Designing a minibinder against a Nocardia helix-turn-helix transcriptional regulator

This site on a Nocardia helix-turn-helix transcriptional regulator asks a binder to cover greasy side chains while satisfying polar and charged neighbours. Two phenylalanines lie in loops, among threonines, asparagines, aspartates and an arginine.

Target sequence: MTTQHLVSRGFVDAAPVRKRIREFLDAKYSLYQLHKLTGVNTTTLGRIVNGNTSFADPDIAAIITSTTVADADAVYKPAIDPALLERIVDGEPCTPPLAKDKPAYARTLHGTYGWGSGRIADALSMSGTAVNKAISEAVA

Starting binder: MNLFFKKFLSQYKYIMNRLGKAQEKIEKGGDPEEIEKLLLEDYRMANSLDTLVEDEAENNPDFDKKEFKEMKELLKEIYDIIDKLLKEVVKKKQ

Here is the predicted structure of the unmutated complex.
Amino acid sequence: MTTQHLVSRGFVDAAPVRKRIREFLDAKYSLYQLHKLTGVNTTTLGRIVNGNTSFADPDIAAIITSTTVADADAVYKPAIDPALLERIVDGEPCTPPLAKDKPAYARTLHGTYGWGSGRIADALSMSGTAVNKAISEAVA
Amino acid sequence: MNLFFKKFLSQYKYIMNRLGKAQEKIEKGGDPEEIEKLLLEDYRMANSLDTLVEDEAENNPDFDKKEFKEMKELLKEIYDIIDKLLKEVVKKKQ
């Protein structure tokens, strides 16, 4: 309980909040992923994005509008740790990459280091089918 | 009716009573800024209750899907009433 703080402002226009939520959806993130990133429950996110409300809690609005797609990318987007990649390339003992990251490692080992699918599969603990799929999708 | 659902209904009825009083204040020409602040409190109570429902559903493997749906429908009613009353309050500020 806060004894010294100002009375909270009234509700704010939901439109800027709806626009920000739309940006996450356009980037192919789900409302559930946004919920986990922000702590805002999925009902509130859904009501705002679907136009079911014209007004938003100012604290919720601040949380959502201060959260960016880059924040979601940092949490959800596959990434390569350069130090781990170096250890893999050098054949040093290492913890395997996270499952979400393995396709990116496979593409880099194939494209940059010229590794064959079998060597990649062994190094990353992937099936040969998964490696071939990751390499063939490298266009994007 | 399980214990969680009984606690949910108690809080739901409390919020609904508060919304009824807010409606009365609007009809009697009450201060729009004061009423908006009360509605924000009601929203925050509903939102907290909604979060508890979602947490219970996620963490309790025996949680009844039918009761979950019923609670979400009751919460939807609260949110819809708050939005309606807010539109009336904003209209009176002009």

The 94-residue binder meets the site with its second and third helices. Each trial makes one or two replacements in the working design, the best so far. All structures and binding changes here are computed, not measured in a lab.

1. Is the joint effect of D80→E and V90→Y, in helix 3, positive, negative or null? Null, by prediction. The longer E80 loses the salt bridge to target R47, while Y90 rests on target F55 as valine does. A new salt bridge from binder E58 to target K36 may compensate. Neither replacement is kept.

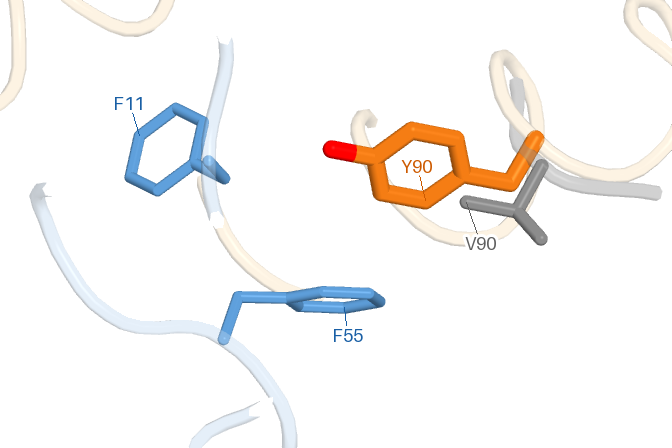
V90→Y beside target F11 and F55, with the old side chain gray, the new one orange and target residues blue. Only one of the repeated predictions is pictured each time, with dashes for its possible hydrogen bonds; only those that persist from model to model count as bonds in the text.

2. Would you expect E54→Q, in helix 2, to help the binder engage? No, modelled engagement seems unaffected. Glutamate hydrogen-bonds to target T42 and T43, whereas neutral glutamine finds no lasting partner, so those bonds appear dispensable. The working design stands.

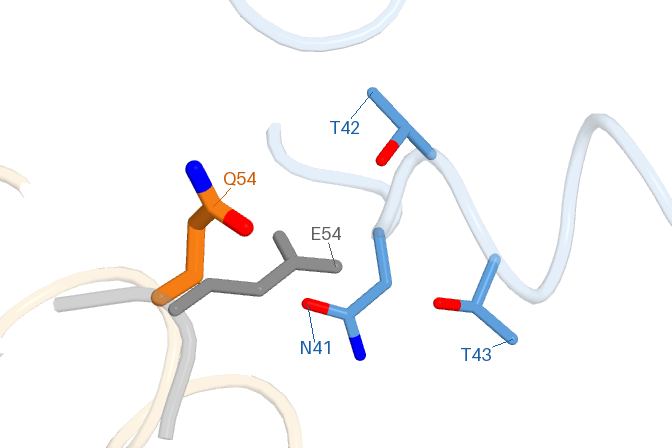
E54→Q with target N41, T42 and T43.

3. Does N47→Q, in helix 2, leave binding unchanged? No, predicted binding goes down. Asparagine hydrogen-bonds to target N41 and T44; glutamine reaches only T44, and binder Y43 loses its contacts with target T44 and I60. The extra methylene probably puts the amide out of register. N47 stays.

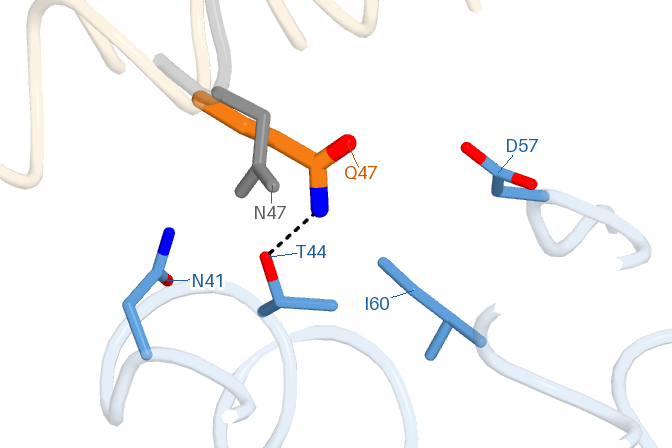
N47→Q with target N41, T44, D57 and I60.

4. Would ordering L40→F, in helix 2, give a better binder? No, a worse one is predicted. Both side chains lie against target F11, D57 and P58, but with phenylalanine, binder T51 and E54 lose hydrogen bonds to target N41 and T43. A departure from leucine's shape may shift the helix, and L40 remains.

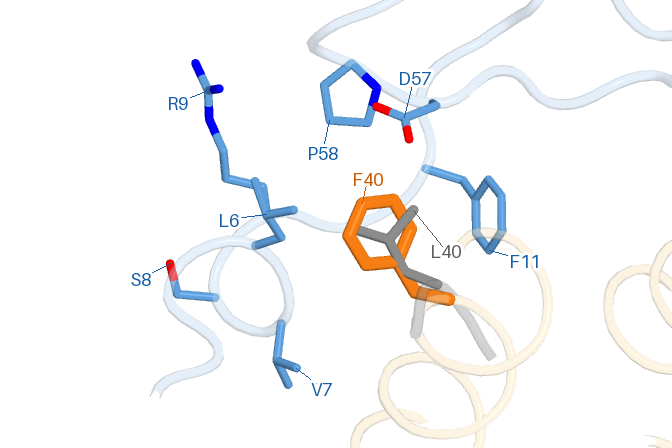
L40→F with target F11, D57 and P58.

5. How does K87→I, in helix 3, fare against the working design? About equally, in the model. Lysine leans on target F55, while the shorter, branched isoleucine only grazes it. That contact seems to contribute little, and the replacement is set aside.

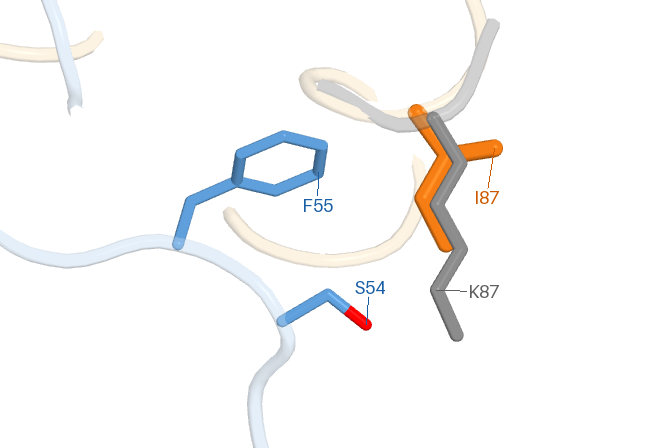
K87→I with target S54 and F55.

6. Is the effect of Y43→F, in helix 2, positive, negative or null? Positive for predicted affinity. The ring still nestles against target F11, D57 and I60, but the hydroxyl and its hydrogen bond to target T44 are gone. That bond may not repay the cost of stripping water from the hydroxyl. F43 joins the working design.

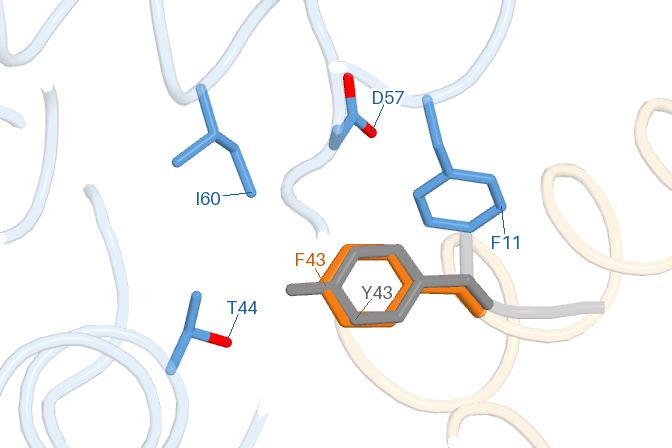
Y43→F with target F11, T44, D57 and I60.

7. Would you expect E58→H, in helix 2, to help engagement? No, it is predicted to make little difference. Glutamate only brushes target Y32, and histidine holds no consistent contact, suggesting a peripheral position. E58 stays.

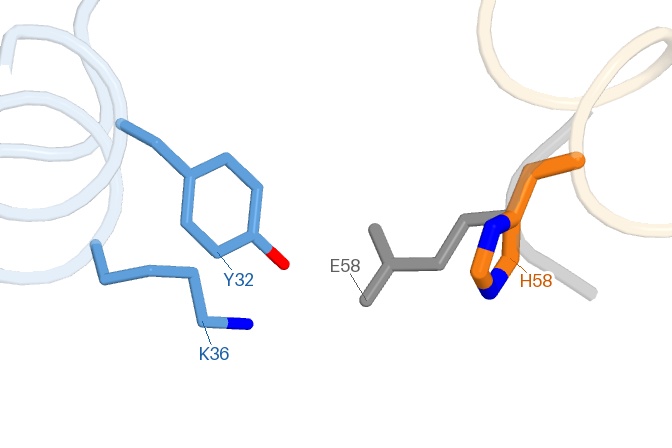
E58→H near target Y32 and K36.

8. Do K76→E and I82→M, in helix 3, leave binding unchanged? Yes, essentially unchanged in the prediction. Charge reversal turns a glancing contact with target R47 into a salt bridge, while methionine loses isoleucine's faint touch on target F11. The effects may be small or may cancel. Neither is carried forward.

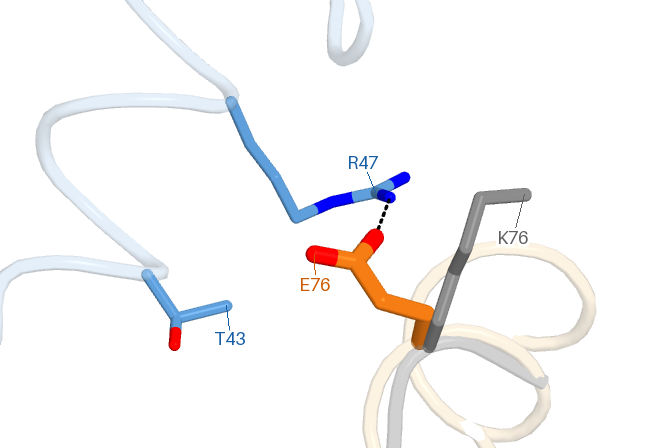
K76→E with target T43 and R47.

9. Would ordering L40→N with E58→F, in helix 2, give a better binder? No, the model expects a worse one. Asparagine still meets target F11 but trades packing on target D57 and P58 for a hydrogen bond to D57. F58 loses the faint contact with target Y32. Lost packing is a plausible cause, though neither replacement is isolated. Both are dropped.

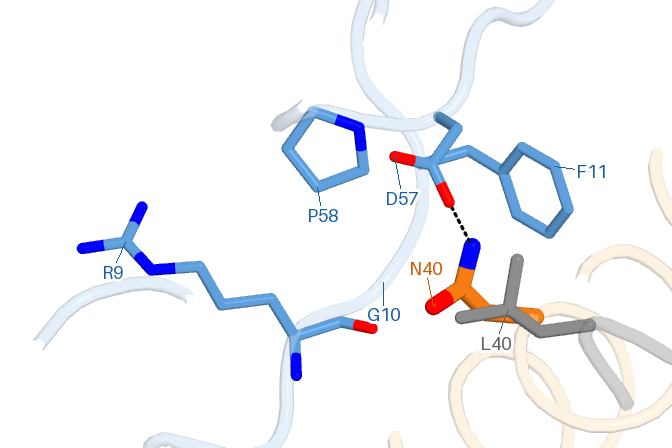
L40→N with target F11, D57 and P58.

10. How does E54→Q with Y79→L fare? Better, by prediction. Q54 gives up a hydrogen bond to target T43. In helix 3, tyrosine lies across target T43 and R47; the smaller leucine packs on R47 alone and adds a backbone hydrogen bond with it. E54→Q was neutral on an earlier design, which hints at L79, but this trial cannot divide the credit. Both enter the working design.

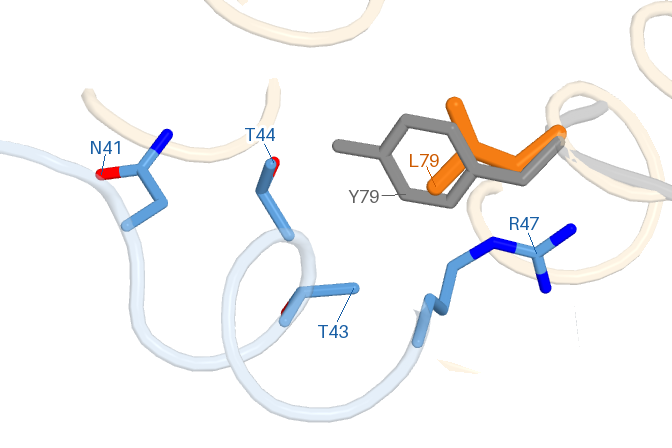
Y79→L with target T43 and R47.

11. Is the effect of D83→M, in helix 3, positive, negative or null? Strongly negative, in the computation. Aspartate sits against target T53 and hydrogen-bonds to it. With methionine, the model cannot place the binder reliably, so the new contacts are unknown. This spot may need a short, negatively charged side chain. D83 stays.

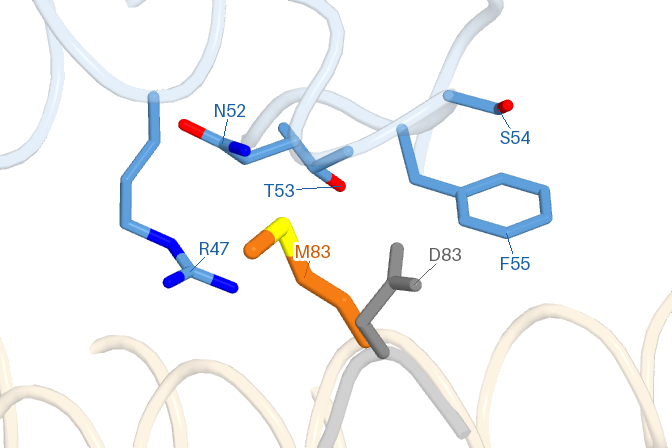
D83→M, laid onto the earlier design's pose, with target R47, T53 and S54.

12. Would you expect K87→E to help engagement? No, it should hinder it, according to the model. Glutamate exchanges packing on target F55 for a hydrogen bond to target S54, and binder D83 gains a salt bridge to target R47. These contacts do not explain the decline. Since isoleucine was tolerated, the negative charge may be responsible. K87 is retained.

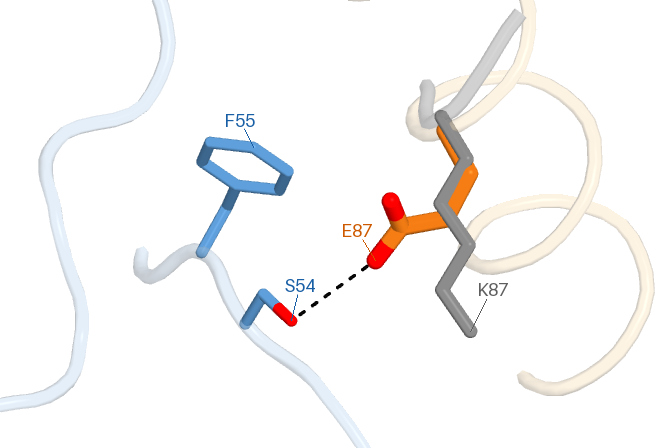
K87→E with target S54 and F55.

13. Does D83→H leave binding unchanged? No, predicted binding falls sharply, and no trustworthy arrangement of the complex emerges. Histidine can form hydrogen bonds, but it is bulkier than aspartate and lacks its negative charge. As with methionine, either difference could spoil the fit at target T53. D83 remains.

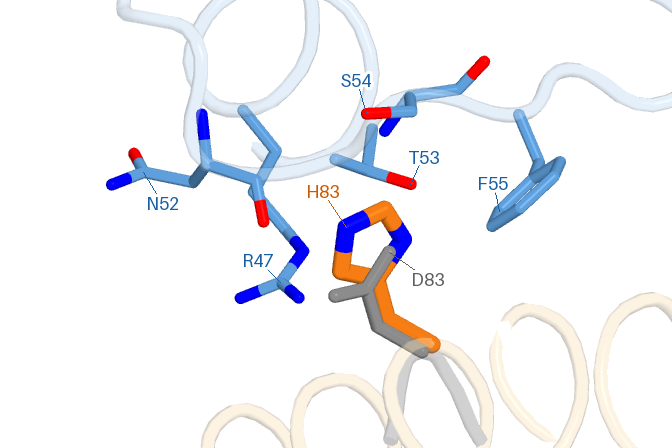
D83→H, laid onto the earlier design's pose, with target R47, T53 and S54.

14. Would ordering L40→Y give a better binder? No, a far worse one is predicted. Leucine in the working design touches target G10, F11, D57 and P58, while the tyrosine variant has no dependable docking position. A large ring with a polar tip probably cannot match leucine's fit, so it is discarded.

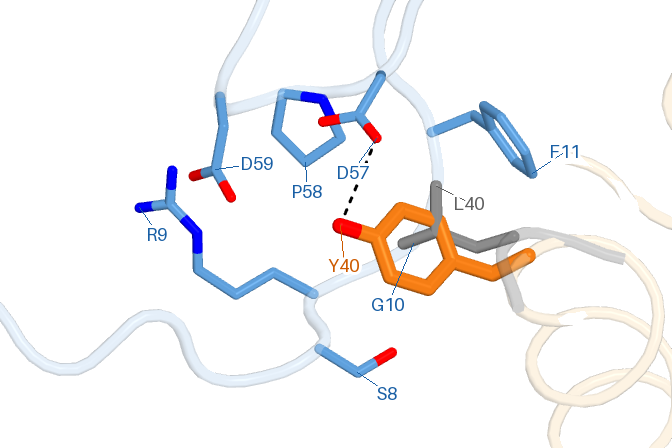
L40→Y with target G10, F11, D57 and P58.

15. How does L40→Q fare against the working design? Worse, as modelled. Of leucine's partners, glutamine keeps only target F11, and binder N47 loses its hydrogen bond to target T44. With both aromatic and amide replacements faring poorly, the position seems to favor a compact, nonpolar shape. L40 stays.

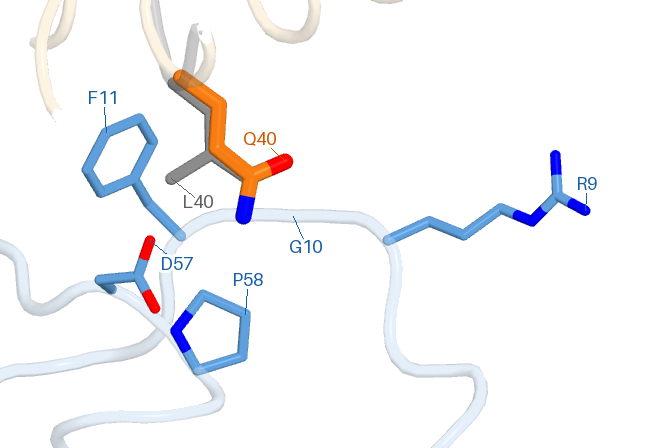
L40→Q with target G10, F11, D57 and P58.

16. Is the effect of L86→V, in helix 3, positive, negative or null? Positive, by prediction. Valine keeps leucine's packing on target F11 and F55. Binder E36 now packs on target F11, binder K87 on target S54, and binder D83 forms a salt bridge with target R47, although binder L40 leaves target G10. The smaller side chain may let the helices settle closer. V86 is kept.

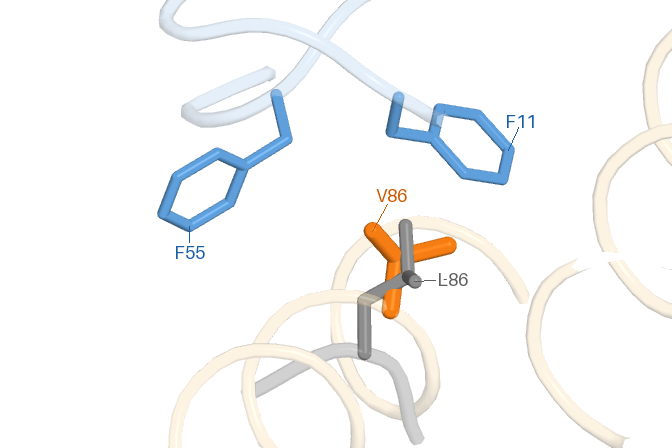
L86→V with target F11 and F55.

The best design overall carries Y43→F, E54→Q, Y79→L and L86→V. Its interface is modelled with confidence, and its predicted binding is far better than the starting binder's.

Final binder: MNLFFKKFLSQYKYIMNRLGKAQEKIEKGGDPEEIEKLLLEDFRMANSLDTLVQDEAENNPDFDKKEFKEMKELLKEILDIIDKLVKEVVKKKQ

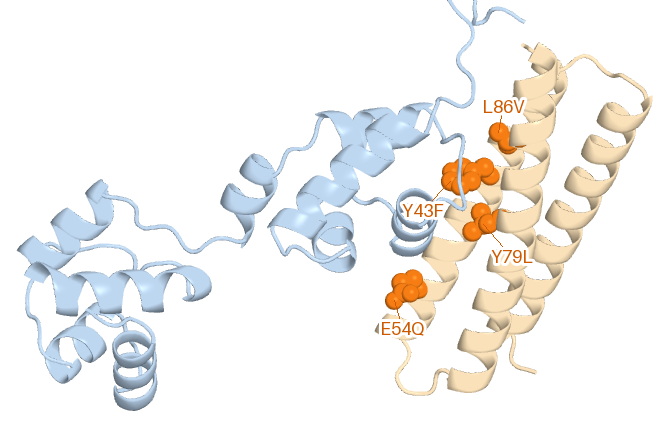
The whole final complex, with the target pale blue, the binder pale orange and side chains that differ from the start as orange spheres.

What does this target want from a binder? The predictions favor closely fitted nonpolar side chains around target F11 and F55: leucine at binder position 40, phenylalanine at 43 and valine at 86, with binder V90 also covering F55. They favor short polar side chains at two places, binder N47 against target N41 and T44, and binder D83 against target T53 and R47.

Binder L79, adopted together with Q54, and binder D80 also engage target R47. Binder R44 pairs with target D57 and D59, though its importance is untested. Binder positions 54 and 58 appear to contribute little.

The predictions argue against rings or amides at binder position 40, a longer amide at 47, methionine or histidine at 83, and glutamate at 87. An added hydrogen bond or salt bridge does not reliably improve predicted binding here; fit appears to matter more.